Student: My starting design is an antibody Fv against a YbjN domain-containing protein from Oxalobacteraceae.

Target: MDANLFTQSETNGLQMRDVSLFDDGSGGSCTLHVQTSPFQAQVVFFFDDPSLSAFVEQLKGLENTLEGQARLGNTYEDPYIRFVGNGMGHVIVDGVLQVSGDHMQRLEFEFRTDQTALGPFIQGLLEVAESNKL

Starting Fv: VH: EVQLVESGGGLVQPGGSLRLSCAASGFTISDYKMHWVRQAPGKGLEWVGAIHLSKGTINYADSVKGRFTISADTSKNTAYLQMNSLRAEDTAVYYCARPKTPFIRRLLLYWGQGTLVTVSS VL: DIQMTQSPSSLSASVGDRVTITCRASQVINALLAWYQQKPGKAPKLLIYAASILQSGVPSRFSGSGSGTDFTLTISSLQPEDFATYYCQQFRMSKVTFGQGTKVEIK

Co-folded model of the target and the binder:
Amino acid sequence: MDANLFTQSETNGLQMRDVSLFDDGSGGSCTLHVQTSPFQAQVVFFFDDPSLSAFVEQLKGLENTLEGQARLGNTYEDPYIRFVGNGMGHVIVDGVLQVSGDHMQRLEFEFRTDQTALGPFIQGLLEVAESNKL
Amino acid sequence: EVQLVESGGGLVQPGGSLRLSCAASGFTISDYKMHWVRQAPGKGLEWVGAIHLSKGTINYADSVKGRFTISADTSKNTAYLQMNSLRAEDTAVYYCARPKTPFIRRLLLYWGQGTLVTVSS
Amino acid sequence: DIQMTQSPSSLSASVGDRVTITCRASQVINALLAWYQQKPGKAPKLLIYAASILQSGVPSRFSGSGSGTDFTLTISSLQPEDFATYYCQQFRMSKVTFGQGTKVEIK
């Protein structure tokens, strides 16, 4: 089950694919795909802070007011995605993707979108949350 | 350097009690979910339970729930496994393990060398 | 609880052989699967996490694949030091479960 942030630009977007929530509500994982021209990345993304439901509430607030932020990441390490409103009709999506191993790979990204992309993304997250109930 | 050292294993009669310790160094134990995993002689790995001090969560396998208690002492950087009402099937090498990261809490990267518990009548 | 079933329970192979071990979860775990190697008298060693990602320091002859319920560990060219028992582990659930293990013996 997926949640997709499709922008009007074919060069920018974000997808949370195959979202799996841990059974205790502590967080989850997905395959995170980020397109931010000229780069794209696909990584396994683990998240535990905030809860998915709290992240969704932050996104709803952002969609309604275009102010504030919504961040999904973890308490202890760099990988995260973040949505930041400026009150003037823009939403900035930024984050850090990282894979650690013998050779570390790291992508810092940022792109702009607007509130029209948030509704479908929020709806996707709500469907993911419902499908992961037992 | 991350190190985990289990201690407290030994021979005990059925119905007895024993407390295992997991002394940690190279990291702060309250930042991680600390796990206990056991392995009966000639058998596979069986998860026993885990504690995350800063999140306040404790989980147990059904086979030990109600008999075993996991705790930790941050001042000693040590996790504990209190085993009560011991049975012959509890005979195993007991490992403590730390996750790879604080948030991928069930992916066990660092392990101690284990301590043997023998429950024999 | 999620049961993890490995196949085969044991195998014998020669140095240089390709070895394949399978693991099946009783419920969907997406990619939340790890593989461990355990040598006699030693604690388990993490080889692969998220079904396909090699842990740092693990030789490239090890690879993992699969998603959902069916997973595979492959050793492309078996070496003498690969004599061990291999375990899969799901890490989607707070109640962690391991497969029963696959013993790999070198002929």
């Amino acid at each position: 089950m997926d949640a997709n942030l499709f922008t009007q630009s074919e060069t920018n977007g974000l997808q949370m694919r195959d979202v799996s929530l841990f059974d205790d509500g502590s967080g989850g994982s997905c395959t995170l795909h980020v397109q931010t021209s000229p780069f794209q990345a696909q990584v396994v993304f683990f998240f535990d802070d905030p809860s998915l439901s709290a992240f969704v509430e932050q996104l709803k607030g952002l969609e309604n007011t275009l102010e504030g932020q919504a961040r999904l990441g973890n308490t202890y390490e760099d990988p995260y995605i973040r949505f930041v409103g400026n009150g003037m009709g823009h939403v900035i999506v930024d984050g850090v993707l990282q894979v650690s191993g013998d050779h570390m790979q790291r992508l810092e990204f940022e792109f702009r979108t607007d509130q029209t992309a948030l509704g479908p993304f929020i709806q996707g997250l709500l469907e993911v949350a419902e499908s992961n109930k037992l | 350097e991350v190190q985990l050292v289990e201690s407290g294993g030994g021979l005990v009669q059925p119905g007895g009690s024993l407390r295992l310790s997991c002394a940690a160094s190279g990291f702060t134990i309250s930042d991680y979910k600390m796990h206990w995993v056991r392995q009966a002689p000639g058998k596979g790995l069986e998860w026993v339970g885990a504690i995350h001090l800063s999140k306040g969560t404790i989980n147990y396998a059904d086979s030990v729930k109600g008999r075993f208690t996991i705790s930790a002492d941050t001042s000693k950087n040590t996790a504990y496994l209190q085993m009560n009402s011991l049975r012959a099937e509890d005979t195993a090498v007991y490992y403590c393990a730390r996750p790879k990261t604080p948030f991928i809490r069930r992916l066990l990267l660092y392990w101690g060398q284990g301590t043997l518990v023998t429950v024999s009548s | 609880d999620i049961q993890m079933t490995q196949s085969p329970s044991s195998l014998s192979a020669s140095v240089g052989d390709r070895v394949t071990i399978t693991c099946r979860a009783s419920q969907v775990i997406n990619a939340l699967l790890a593989w461990y190697q355990q040598k006699p008298g030693k604690a388990p060693k993490l080889l692969i996490y998220a079904a396909s990602i090699l842990q740092s320091g693990v030789p490239s002859r090890f690879s993992g694949s699969g998603s959902g319920t069916d997973f595979t560990l492959t050793i492309s060219s078996l070496q003498p030091e690969d004599f061990a028992t291999y375990y899969c582990q799901q890490f989607r659930m707070s109640k962690v479960t391991f497969g029963q293990g696959t013993k790999v013996e070198i002929k």

How does it sit?

Tutor: The structures and effects we discuss are model predictions, untested by experiment. HC and LC mark the antibody's heavy and light chains, unprefixed residues are the target's, and numbering is sequential along each chain.

HC F103, HC I104 and LC F91 gather around F46 on a target strand, while LC A50 and LC I53 rest on nearby V44. The loop from S20 to D24 meets CDR-L1, CDR-L3 and HC R106. Elsewhere, LC S56 and LC G57 hydrogen-bond to D102.

Student: Does HC F103Y + LC Y49Q reduce predicted binding?

Tutor: Yes, it reduces it. HC F103 in CDR-H3 lies against F46, D48 and N74, while framework residue LC Y49 only grazes S100. The mutant has no reliable pose, so I can't tell whether the added hydroxyl or the lost LC ring is responsible.

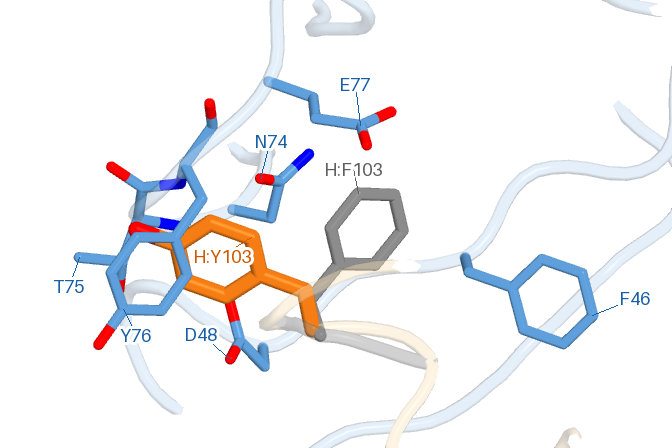
HC F103Y is overlaid on the earlier pose near F46, D48 and N74, with the old side chain gray, the new one orange and target residues blue. Throughout, dashed lines are the polar contacts of just the one model drawn; the text counts only contacts that most of the models share.

Student: Does HC F103V + LC Y49N make the binder stickier in the model?

Tutor: No, less sticky, again without a dependable pose. Valine would cover less of F46 than phenylalanine does, but both mutants also remove the LC Y49 ring, so either position could matter. The start remains the running best.

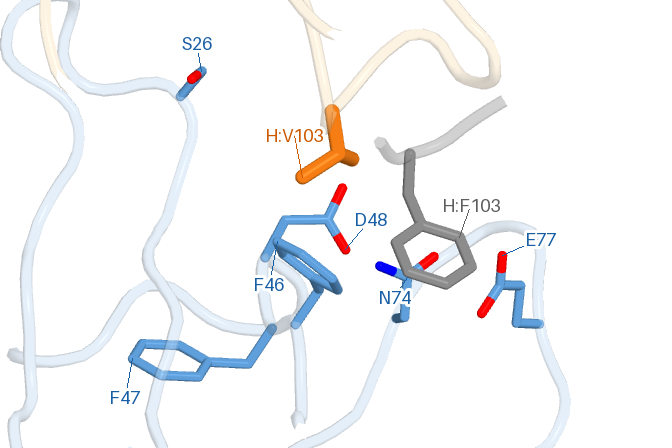
HC F103V is shown with F46, D48 and N74.

Student: So if I introduce LC N30G, does predicted binding go down?

Tutor: No, it goes up, and this becomes the running best. The CDR-L1 asparagine packs against S20 and hydrogen-bonds to it, whereas glycine hardly reaches it. Losing contacts doesn't explain a gain, though glycine may let the loop settle more comfortably.

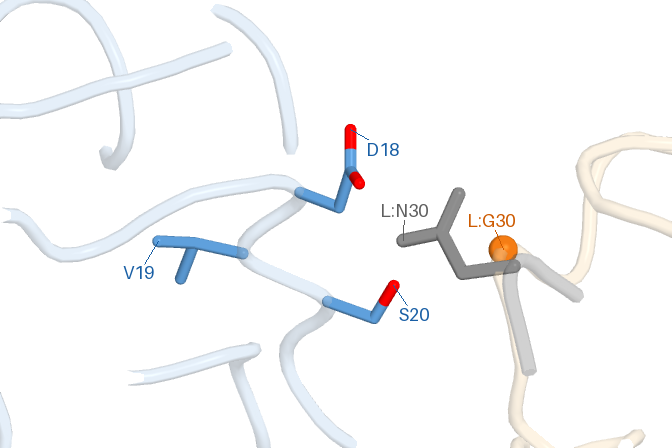
LC N30G is shown with D18, V19 and S20.

Student: Does LC R92N weaken binding in the predictions?

Tutor: Yes, greatly. This CDR-L3 arginine hydrogen-bonds to the backbones of L21 and N132, pairs its own backbone with that of D23, and leans on L134. The mutant can't be placed with confidence. Asparagine can donate hydrogen bonds, but is probably too short to span those partners.

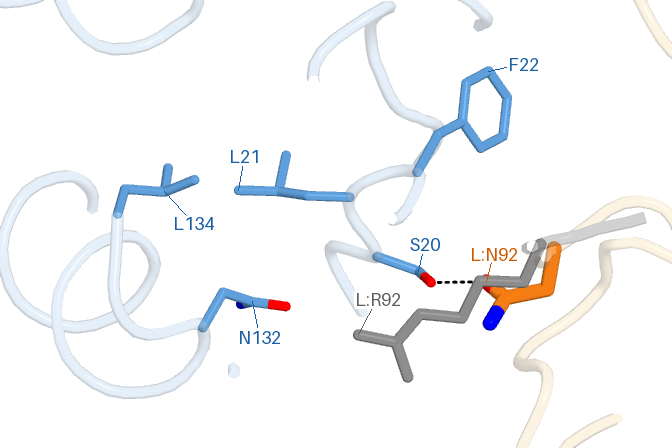
LC R92N is shown with L21, N132 and L134.

Student: Is LC L32V predicted to make it stickier?

Tutor: No, less sticky. The CDR-L1 leucine sits against S20 and F22, while valine only skims them and S29. HC P102 also loses Y76, LC I53 loses V44, and LC R92 loses its bond to the N132 backbone. Valine seems to give up packing while offering nothing in exchange.

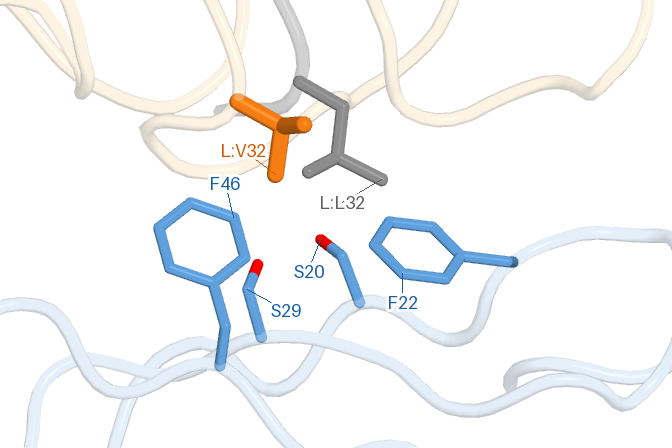
LC L32V is shown with S20, F22 and S29.

Student: If I introduce LC R92W, does modelled binding go down?

Tutor: Yes, it drops sharply, and no credible pose emerges. Tryptophan is large, but its rigid, uncharged ring probably can't reproduce arginine's bonds to L21 and N132.

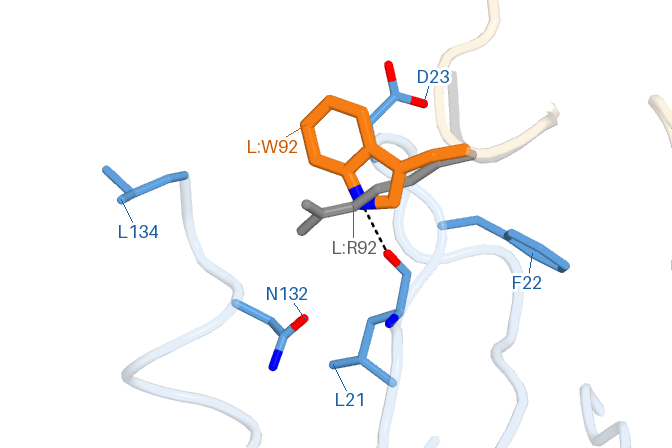
LC R92W is shown with L21, D23 and N132.

Student: Does LC Y49E + LC S94A reduce predicted binding?

Tutor: Yes, by a lot. In the running best, LC Y49 rests on F46, and LC S94 in CDR-L3 bonds to D23 through both backbone and side chain. The mutant's pose is uncertain. A charge beside F46 and a missing hydroxyl beside D23 could each be costly, and I can't separate them.

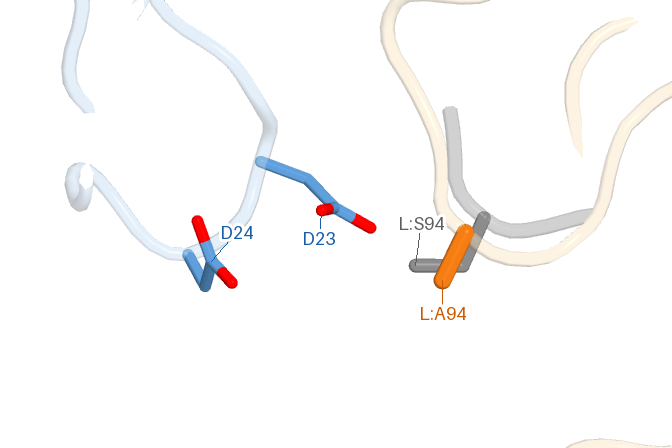
LC S94A is shown with D23 and D24.

Student: Does HC R106A + LC A31I make the modelled binder stickier?

Tutor: Yes, stickier, so both mutations join the running best. HC R106 in CDR-H3 gives up salt bridges to D23 and D24, and the alanine makes no lasting contact, but HC R105 now pairs with D24. In CDR-L1, LC A31 only brushes S20, whereas isoleucine packs against S29 and V44. Extra nonpolar contact and a substitute salt bridge could explain the gain, though neither mutation is seen alone.

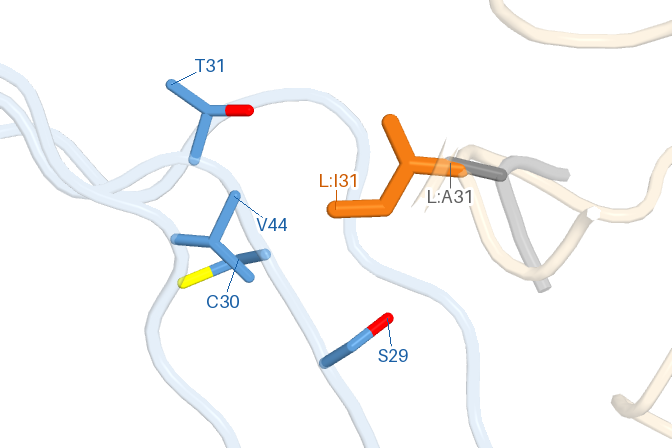
LC A31I is shown with S29, C30, T31 and V44.

Student: So if I introduce LC G30Y + LC A50F, does predicted binding fall?

Tutor: Yes, steeply, leaving no trustworthy pose. LC G30 by now bonds to S20 through its backbone, and LC A50 in CDR-L2 nestles against V44 and F46. Both are tiny residues close to the target, so either ring might crowd the interface.

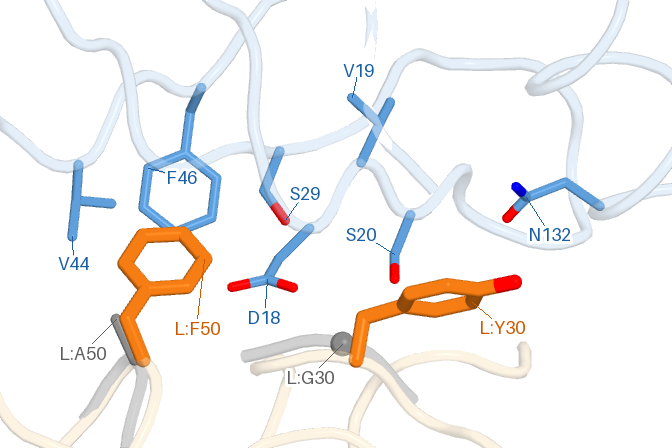
LC G30Y + LC A50F is overlaid on the earlier pose near S20, V44 and F46.

Student: Does LC R92K reduce binding in the model?

Tutor: No, binding holds, and the running best keeps arginine. Lysine preserves hydrogen bonds to N132 and the L21 backbone, along with the D23 backbone pairing. It also bonds to S20, as does the LC I29 backbone. Another long, flexible, positive side chain can apparently do the same job.

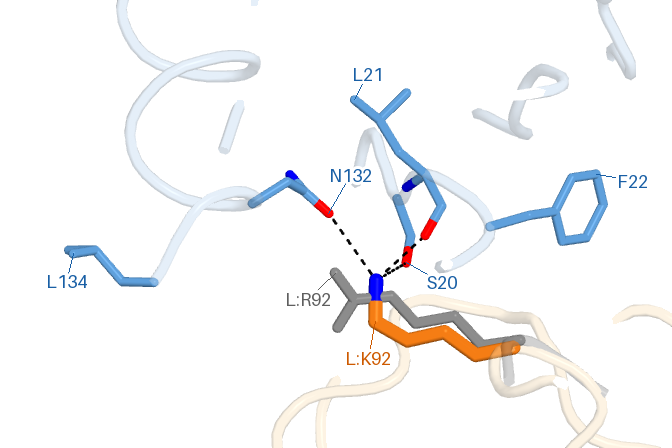
LC R92K is shown with S20, L21 and N132.

Student: Is HC P102V expected to make it stickier?

Tutor: No, about equally sticky, so proline stays. At this CDR-H3 position both residues pack against Y76, which suggests that a compact nonpolar side chain is enough.

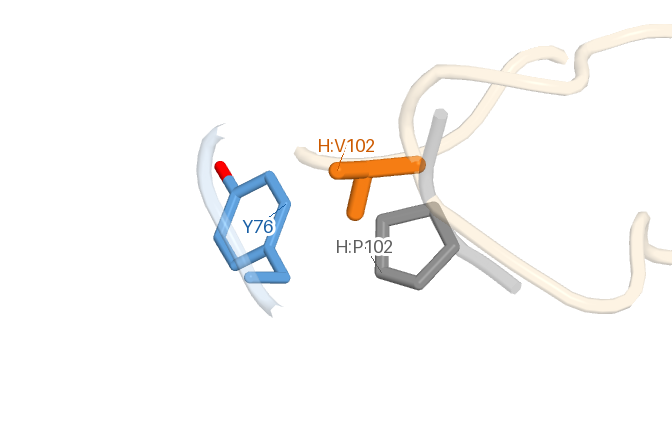
HC P102V is shown with Y76.

Student: If I introduce LC R92Y, does computed binding go down?

Tutor: Yes, it drops a long way, with no convincing pose. Tyrosine has a hydroxyl, but mounted on a stiff ring it seems a poor substitute for the charged tip that reaches L21 and N132.

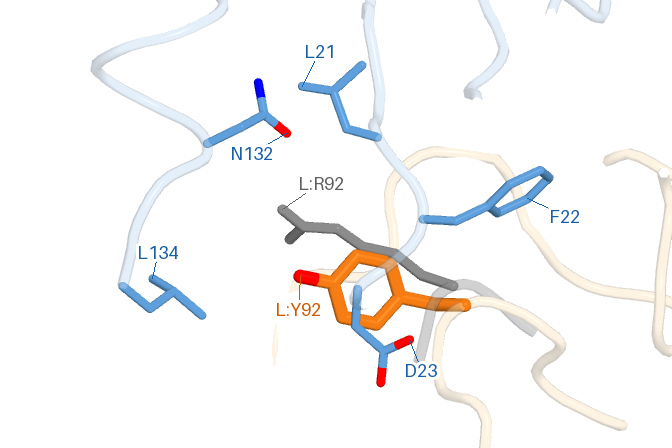
LC R92Y is shown with L21, D23 and N132.

Student: Does LC R92G reduce predicted binding?

Tutor: Yes, severely. Glycine keeps the backbone pairing with D23 but loses the bonds to L21 and N132. This points to the side chain itself being important, since the loss occurs even with no bulk to cause a clash.

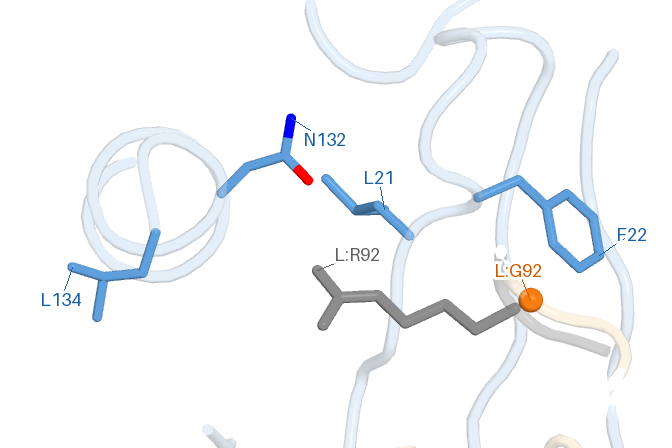
LC R92G is shown with L21, F22 and N132.

Student: Does LC R92F make it stickier in the predictions?

Tutor: No, far less sticky, and its placement is unreliable. Phenylalanine's ring has no hydrogen-bond donor for L21 or N132, and any packing against nearby L134 appears not to compensate.

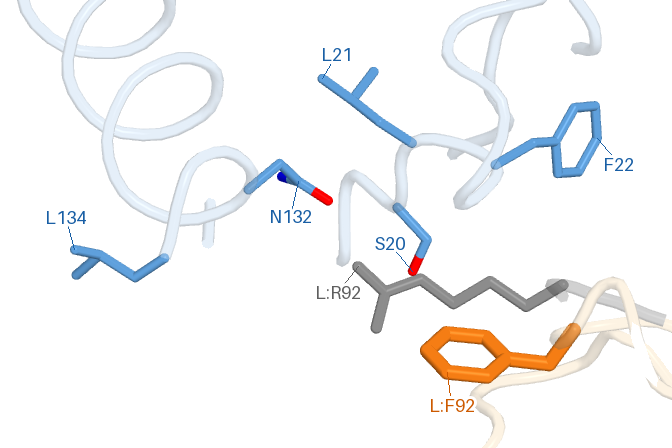
LC R92F is shown with L21, N132 and L134.

Student: So if I introduce LC S56T, does modelled binding go down?

Tutor: No, it holds steady, and the running best is unchanged. The CDR-L2 serine hydrogen-bonds to D102, while threonine makes only glancing contact with G101 and D102. That bond probably contributes little, as is common where water can replace a partner.

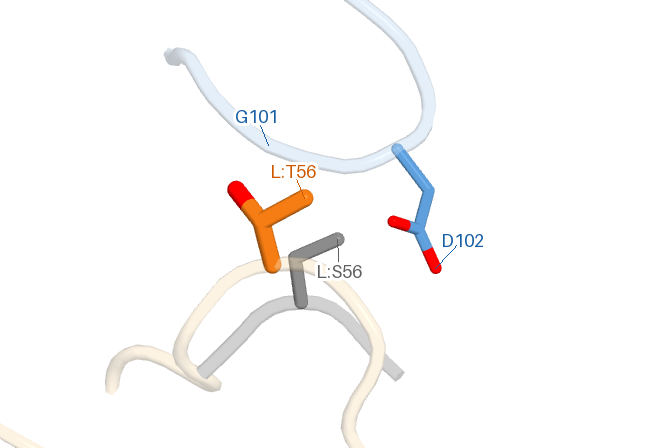
LC S56T is shown with G101 and D102.

Student: Does LC L32N reduce predicted binding?

Tutor: No, it increases it, giving a new running best. Leucine here lies against F22, S29 and F46, and asparagine trades that packing for a hydrogen bond to S29. LC I31 also gains contact with C30, and framework residue LC S67 bonds to D18. Unlike valine, tried on an earlier design, asparagine offers the serine a polar partner, which may be the difference.

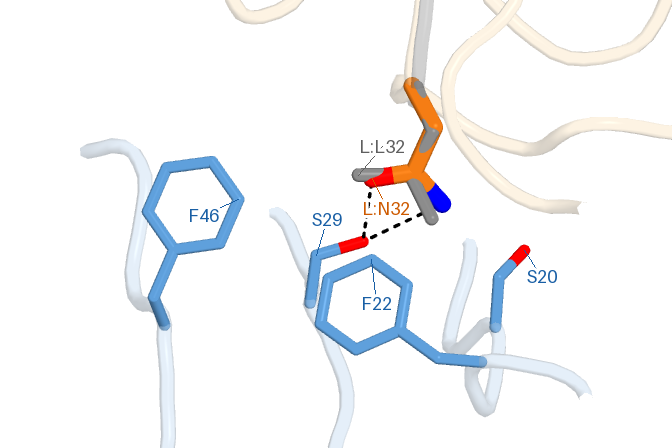
LC L32N is shown with F22, S29 and F46.

Student: Is HC P102G predicted to make it stickier?

Tutor: No, much less sticky. Proline's packing against Y76 dwindles to a light touch on Y76 and E77. HC R105 gains contact with F22 and a salt bridge to D23, yet the mutant still falls behind. Since valine is tolerated, I suspect the missing side chain, perhaps together with a floppier loop.

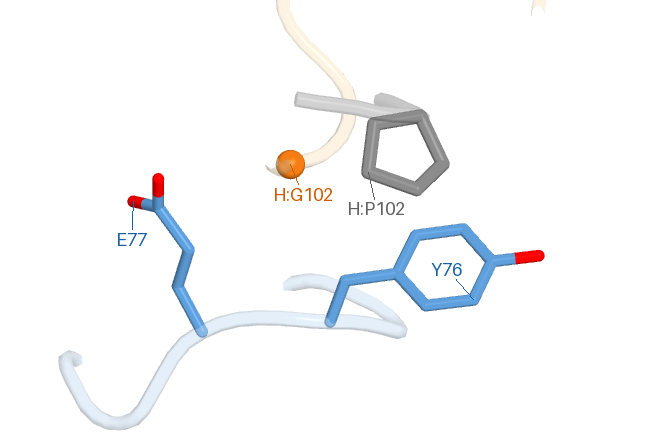
HC P102G is shown with Y76 and E77, with the old binder overlaid on the new pose.

Student: Which design comes out best overall?

Tutor: The one carrying HC R106A + LC N30G + LC A31I + LC L32N. It is predicted to bind far better than the start, with moderate confidence in its interface.

Final Fv: VH: EVQLVESGGGLVQPGGSLRLSCAASGFTISDYKMHWVRQAPGKGLEWVGAIHLSKGTINYADSVKGRFTISADTSKNTAYLQMNSLRAEDTAVYYCARPKTPFIRALLLYWGQGTLVTVSS VL: DIQMTQSPSSLSASVGDRVTITCRASQVIGINLAWYQQKPGKAPKLLIYAASILQSGVPSRFSGSGSGTDFTLTISSLQPEDFATYYCQQFRMSKVTFGQGTKVEIK

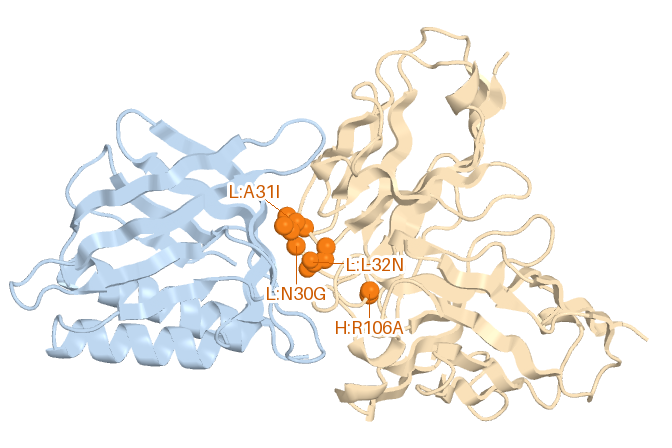
The whole final complex is shown with the target pale blue, the binder pale orange and side chains that differ from the start as orange spheres.

Student: What does this target want from a binder?

Tutor: The predictions favor nonpolar cover over F22, V44 and F46, supplied by HC F103, HC I104, LC I31, LC A50, LC I53 and LC F91, though none of these is varied alone. Against Y76, they favor a compact side chain at HC 102, either proline or valine.

Around that patch they favor well-placed polar groups. The clearest need is arginine or lysine at LC 92, reaching L21 and N132. Asparagine at LC 32 suits S29, and glycine at LC 30 does well beside S20. The best design also meets D23 with LC S94 and D24 with HC R105.

They disfavor short or aromatic residues at LC 92, valine at LC 32 and glycine at HC 102. With less certainty, because the mutations come in pairs, they also argue against rings at LC 30 and LC 50 together, and against replacing LC Y49 along with HC F103 or LC S94.